Scientist: The target is CheW, a bacterial chemotaxis protein, and the site is a patch of strands and loops beside a short helix.

Target sequence: MEEIRAREGKYLTFSMNGEEYGIGILKVKEIIGMMPITPVPKTPEFVKGVINLRGRVIPVIDLRLRFRMPTTDYTERTCIIVVEVGTSTGKIQMGIIVDSVSEVANIKSGEIEDPPSFGTSVDTDYILGMAKVDGGVKILLDIDRVLTEGERELLQQAV

Starting 64-residue minibinder: GPKYELRITFRQGGEEKTKSYEIDDEERAQETKIRIQARFRQVAFDPDVDLEELLESLIKELMQ

This is the structural model for those sequences.
Amino acid sequence: MEEIRAREGKYLTFSMNGEEYGIGILKVKEIIGMMPITPVPKTPEFVKGVINLRGRVIPVIDLRLRFRMPTTDYTERTCIIVVEVGTSTGKIQMGIIVDSVSEVANIKSGEIEDPPSFGTSVDTDYILGMAKVDGGVKILLDIDRVLTEGERELLQQAV
Amino acid sequence: GPKYELRITFRQGGEEKTKSYEIDDEERAQETKIRIQARFRQVAFDPDVDLEELLESLIKELMQ
Repeated sequence: MEEIRAREGKYLTFSMNGEEYGIGILKVKEIIGMMPITPVPKTPEFVKGVINLRGRVIPVIDLRLRFRMPTTDYTERTCIIVVEVGTSTGKIQMGIIVDSVSEVANIKSGEIEDPPSFGTSVDTDYILGMAKVDGGVKILLDIDRVLTEGERELLQQAV
Repeated sequence: GPKYELRITFRQGGEEKTKSYEIDDEERAQETKIRIQARFRQVAFDPDVDLEELLESLIKELMQ
């Protein structure tokens, strides 16, 4: 089985907790501002609830909570990135709360490094690689792997 | 070939506006949409930015 690696291409870049991230733009359906979120009972803390996006009920998660990062209050720059992720039964849409979005970056293969190794017990298989661009480092995420299959199925049941 | 609709919705002057554009490539339509939406988020708090004018300039730039 081939190792999953980041490839050159176009990535939406965004910020969480002072760090820069990227996801492939083909996974991104749209970017919206914060809107009212209806909490859903008996869900993990990182599942903020659901939104009604033009008649579609979409679950919304806070990746900072999922990764146990410090969180800050929402600001005018806070937004929701709507992505499409795979499940065992198809695909679902979910919203990801981020501190801000930056831009779509064209990232070349020479700018990408393999993810750091932290030992065999570190669960970081959702990191595709590290992009060294613009004098900084962007963590490239495999949005299909950020949640476990069980967590994605939980989101399907909540909508 | 098949045509794809790029729809951009935004608020300006207390009104919600929607502009539509036709693009013949699905990935390019998605990329253009996301680039525009990201730029709109960048300027969302600046009341001096005319979003309709920004949209027009971005469309000209991205769809050349």

How do they meet?

Colleague: Mainly through the binder's first helix. All structures and binding outcomes here come from computation, not measurement.

Scientist: Sort E31→A + K33→I: stronger binder, weaker binder, or no change?

Colleague: Predicted far weaker, with no reliable pose. Binder E31 loses the carboxylate that pairs with target K10, and binder K33 the amine that hydrogen-bonds to target K29's backbone. Either could matter. The starting design remains the parent.

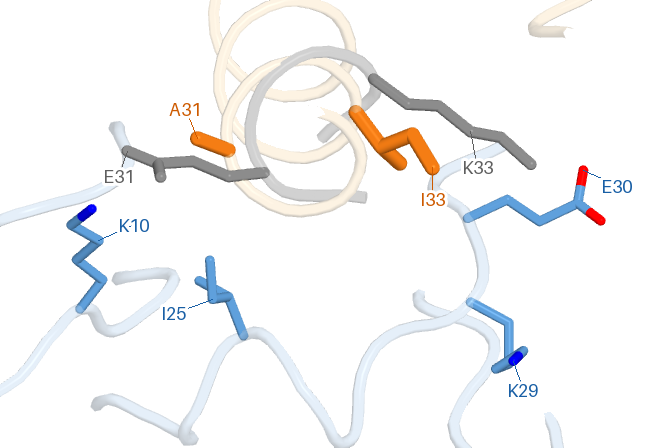
E31→A + K33→I laid onto the parent's pose near target K10 and K29, with old side chains gray, new ones orange and target residues blue. Throughout, dashed lines are the polar contacts of just the one model drawn; a bond that most other predictions lack is treated as absent in the text.

Scientist: Does Q42→N + F45→H bind more tightly or more loosely than the parent?

Colleague: Neither, by prediction, so the parent stays. The shorter N42 still hydrogen-bonds to target S102's backbone, and H45 keeps a ring against target E76, though it loses target R77.

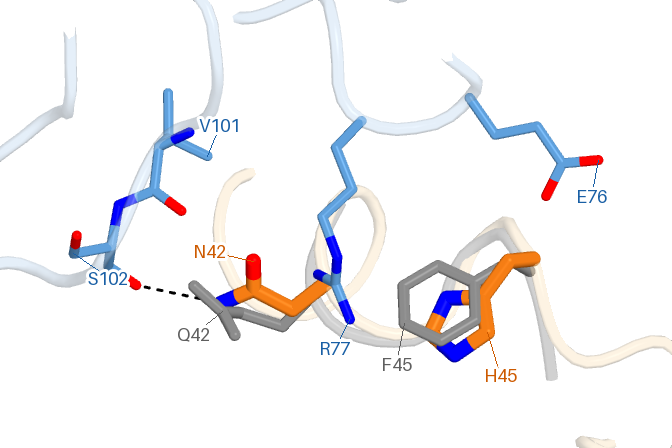
Q42→N + F45→H with target E76, R77 and S102.

Scientist: Would Q37→R + F45→A bind better or worse?

Colleague: Worse, the prediction says, so it is dropped. R37 still touches target I31 but loses glutamine's hydrogen bond to that backbone and its packing against target E30. Without a ring, A45 only grazes target E76. Both may contribute.

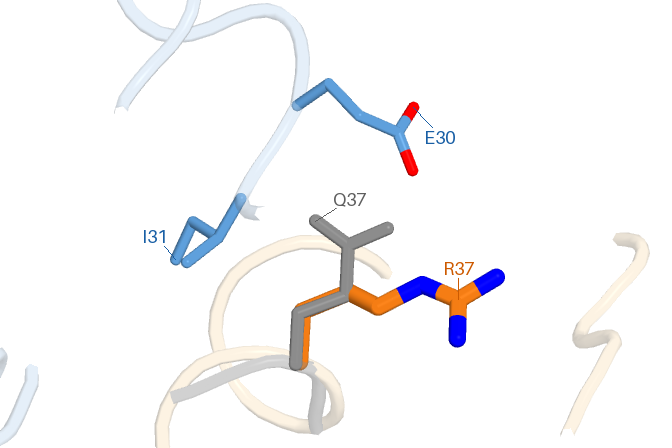
Q37→R with target E30 and I31.

Scientist: How's binding affected by I34→S + R41→K?

Colleague: Very negatively in the model, and no dependable pose emerges. Serine puts a small polar group where isoleucine packs against target L12, V28 and E30. Lysine keeps the charge but lacks arginine's guanidinium, which hydrogen-bonds to the target backbone at E76 and T78. Neither is kept.

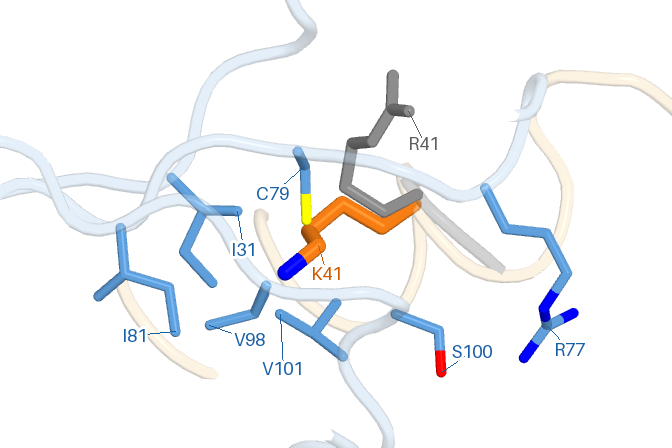
R41→K laid onto the parent's pose near target I31, C79 and V101.

Scientist: Quick check on I34→L + Q37→E: gain, loss, or wash?

Colleague: A predicted gain, and this candidate becomes the parent. L34 trades target L12 and E30 for I25 and I31 while keeping V28, an all-hydrophobic setting that plausibly suits leucine. E37 retains glutamine's contacts, including the backbone hydrogen bond, despite sitting near the like-charged target E30. Neither mutation can take sole credit.

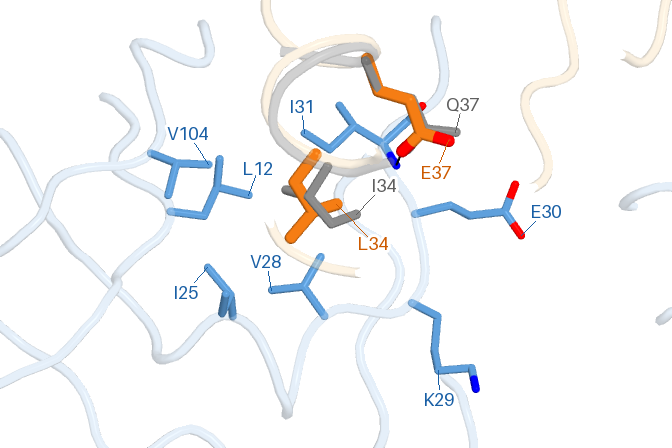
I34→L + Q37→E with target I25, V28, E30 and I31.

Scientist: Does R7→E + L34→A reduce affinity?

Colleague: Yes, predicted affinity falls sharply, and the pose becomes uncertain. Binder R7 has no stable target contact, so I suspect alanine is too short to cover target I25, V28 and I31. The charge reversal could also disturb the binder's fold. The parent stays.

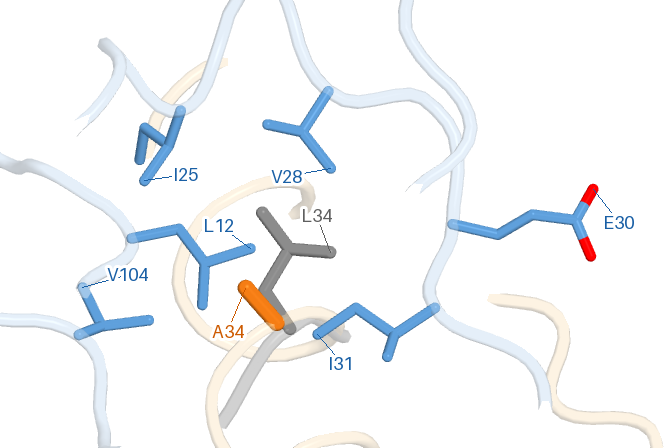
L34→A laid onto the parent's pose near target I25, V28 and I31.

Scientist: Is R35→Q + E37→R stronger, weaker, or unchanged?

Colleague: Much weaker, as computed, so it is discarded. Q35 preserves arginine's packing and backbone hydrogen bond at target V104. R37 again loses target E30 and the hydrogen bond to target I31, making it the likelier cause. Opposite charge alone apparently doesn't secure a contact with E30.

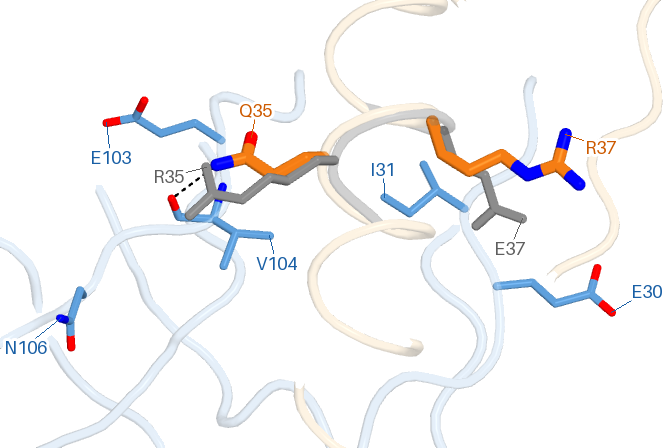
R35→Q + E37→R with target E30, I31 and V104.

Scientist: Tighter or looser with E31→K + R35→L?

Colleague: Predicted far looser, without a trustworthy pose. Binder K31 replaces the salt bridge to target K10 with likely repulsion, and leucine's side chain cannot hydrogen-bond to target V104. Both candidates lacking E31 fare badly, though each carries another mutation. The parent holds.

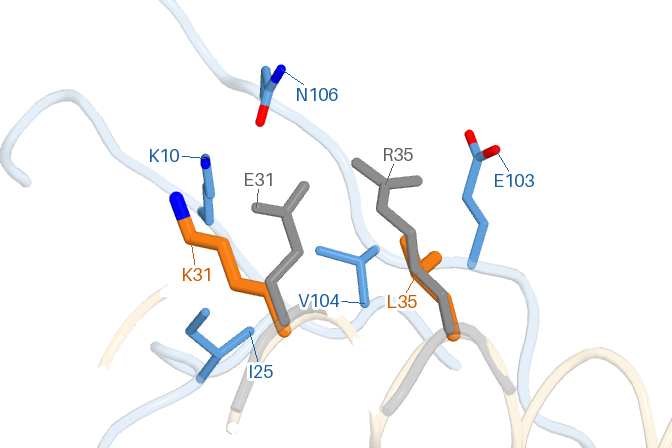
E31→K + R35→L laid onto the parent's pose near target K10 and V104.

Scientist: Better or worse with E27→L + L34→W?

Colleague: Far worse in the prediction, with no convincing placement, so neither is kept. Binder E27 only brushes target K10, I25 and L26, whereas L34 nestles among target I25, V28 and I31. Tryptophan may be too bulky there.

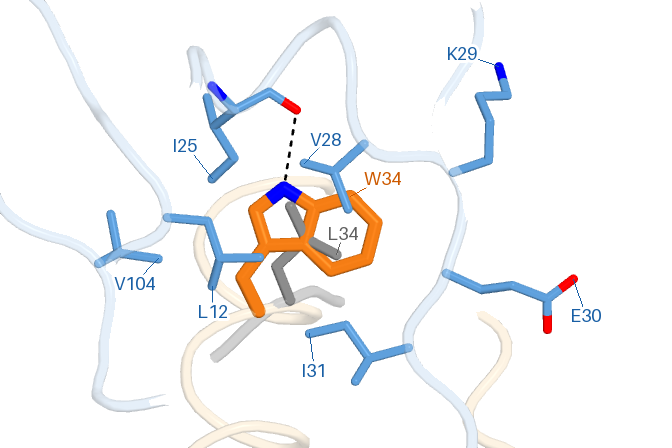
L34→W with target I25, V28 and I31.

Scientist: What does L34→W + R35→F do to binding?

Colleague: It is expected to weaken it greatly, again leaving the pose unresolved and the parent in place. Phenylalanine gives up arginine's hydrogen bond to target V104 and adds more bulk. Tryptophan is common to both of these candidates, which strengthens the suspicion of crowding.

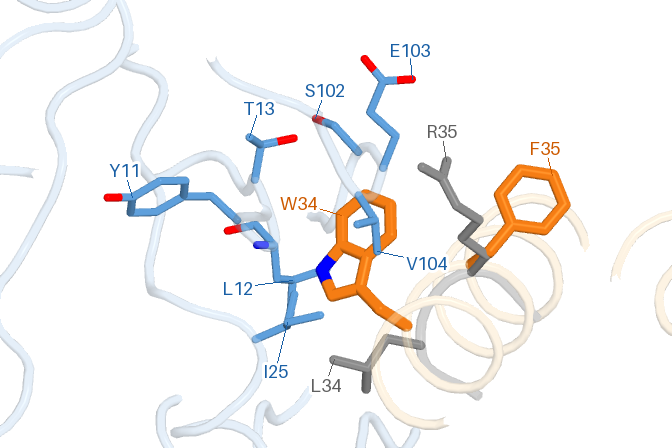
L34→W + R35→F laid onto the parent's pose near target L12, I25 and V104.

Scientist: E27→L + A38→R: gain, loss, or wash?

Colleague: A computed wash, so the parent stays. L27 packs against target I25 and L26. Where alanine makes only slight contact, R38 lies along target V101, S102 and E103 and hydrogen-bonds to S102's backbone. However, binder Q42 loses its bond to that backbone, and binder R41 loses target V101, so the changes may cancel. Tolerance of L27 here further implicates W34 earlier.

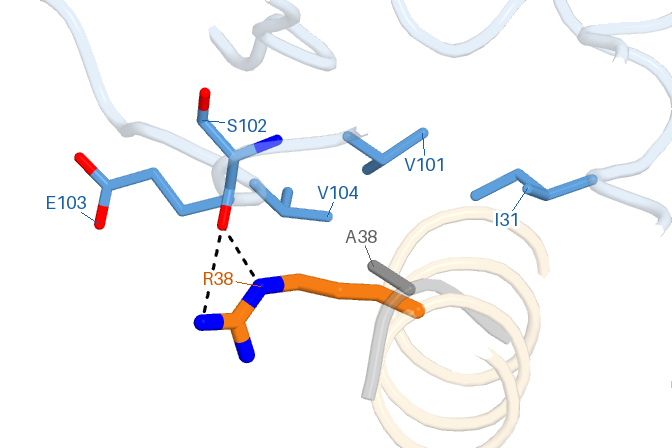
A38→R with target V101, S102 and E103.

Scientist: Does R35→K + A38→V lower affinity?

Colleague: No, predicted affinity rises, and this becomes the parent. V38 turns alanine's glancing touch into packing against target V101, plausibly a good hydrophobic match. K35 still rests on target V104 without arginine's hydrogen bond, so that bond seems dispensable. Binder E16, E26 and E27 also gain contacts with target R54, L26 and K10, respectively. The credit belongs to the pair.

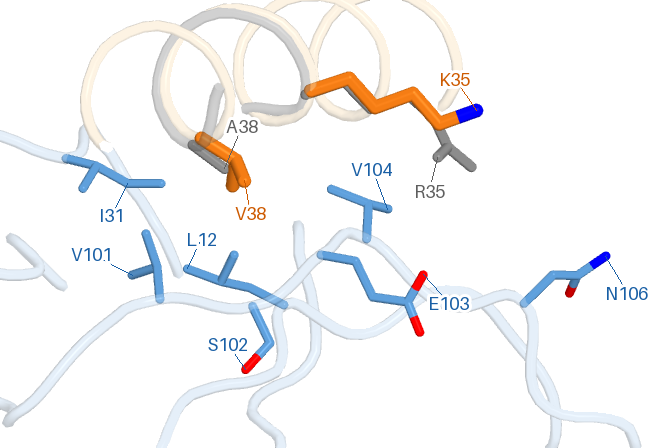
R35→K + A38→V with target V101 and V104.

Scientist: Where does R41→Q + Q42→E fall: stronger, weaker, or no change?

Colleague: No real change is predicted, and the parent stays. Q41 keeps target I31 and V101 while giving up I32, G33 and C79. Binder position 42 only skims target S102 with either side chain, which may explain why a charge is tolerated.

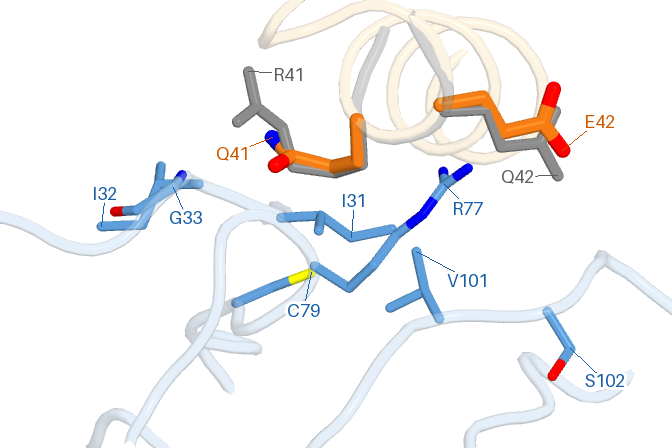
R41→Q + Q42→E with target I31, C79, V101 and S102.

Scientist: Does K3→L + R41→Q tighten or loosen binding?

Colleague: Neither, in the model, so it isn't adopted. Binder position 3, in a loop, has no lasting target contact before or after. Q41 packs against target I31, C79 and V101, suggesting that reaching this hydrophobic surface matters more than positive charge.

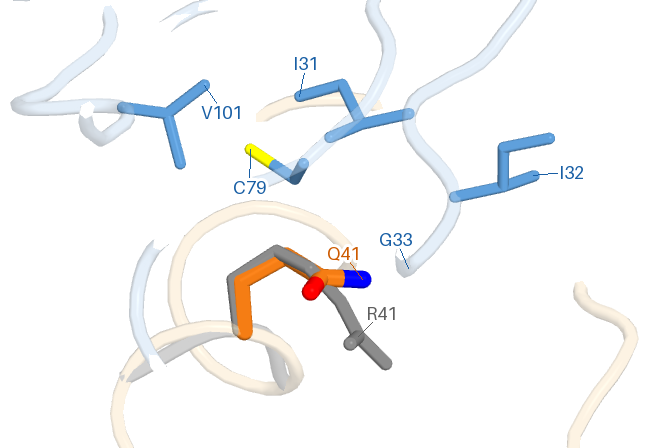
R41→Q with target I31, C79 and V101.

Scientist: Would E37→S + R41→A do better or worse than the parent?

Colleague: Far worse, by prediction, and it is dropped. S37 touches target I31 but loses the backbone hydrogen bond and target E30. A41 scarcely reaches target C79 and V101. Both side chains are probably too short, though their effects can't be separated.

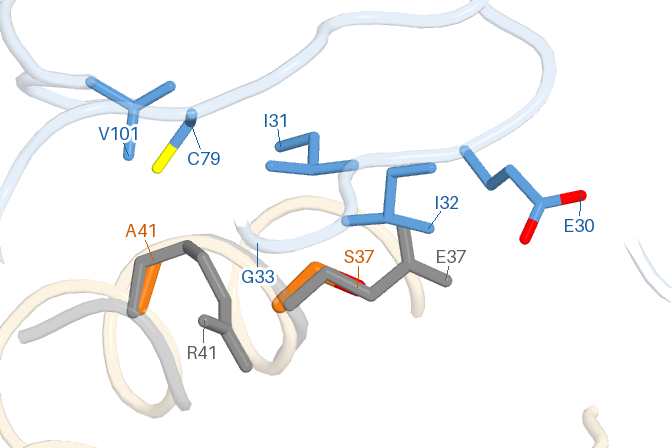
E37→S + R41→A with target E30, I31, C79 and V101.

Scientist: How does binding respond to E27→D + Q30→D?

Colleague: With a large predicted drop, so the parent stands. Neither aspartate holds a target contact. Binder E27's packing against target K10 disappears, as do binder Q30's hydrogen bonds to the backbone of target I25 and V28 and its packing against I25 and L26. Aspartate is shorter, lacks glutamine's amide donor and is less comfortable in a helix.

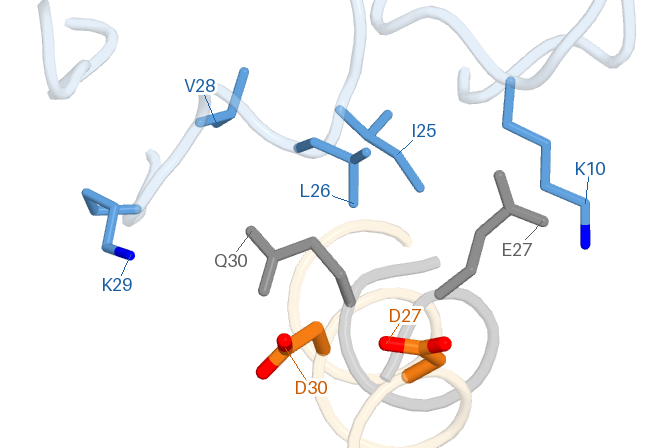
E27→D + Q30→D with target K10, I25, L26 and V28.

Scientist: Which design comes out best overall?

Colleague: The one carrying I34→L + R35→K + Q37→E + A38→V. It is predicted to bind better than the start, with a confidently modelled interface.

Final sequence: GPKYELRITFRQGGEEKTKSYEIDDEERAQETKLKIEVRFRQVAFDPDVDLEELLESLIKELMQ

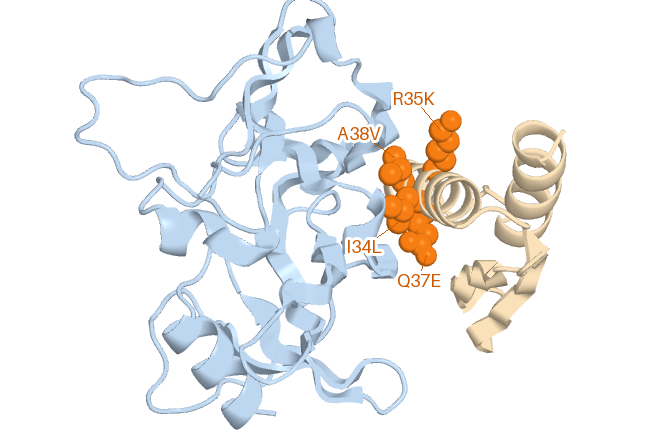
The final complex, with the target pale blue, the binder pale orange and side chains that differ from the start as orange spheres.

Scientist: So what does this target want from a binder?

Colleague: Judging from paired mutations, the predictions favor a helix with medium-sized hydrophobic residues at its center: binder L34 against target I25, V28 and I31, and binder V38 against target V101, beside K35 on target V104. Around them, they favor binder Q30 and E37 hydrogen-bonding to the target backbone, and binder E31 pairing with target K10. Binder position 41 suits arginine or glutamine reaching target I31 and V101, while 42 and 45 accept similar substitutes.

In the binder, they argue against small residues or tryptophan at 34, arginine at 37, losing the acid at 31, and shortening 27 and 30, or 37 and 41, together.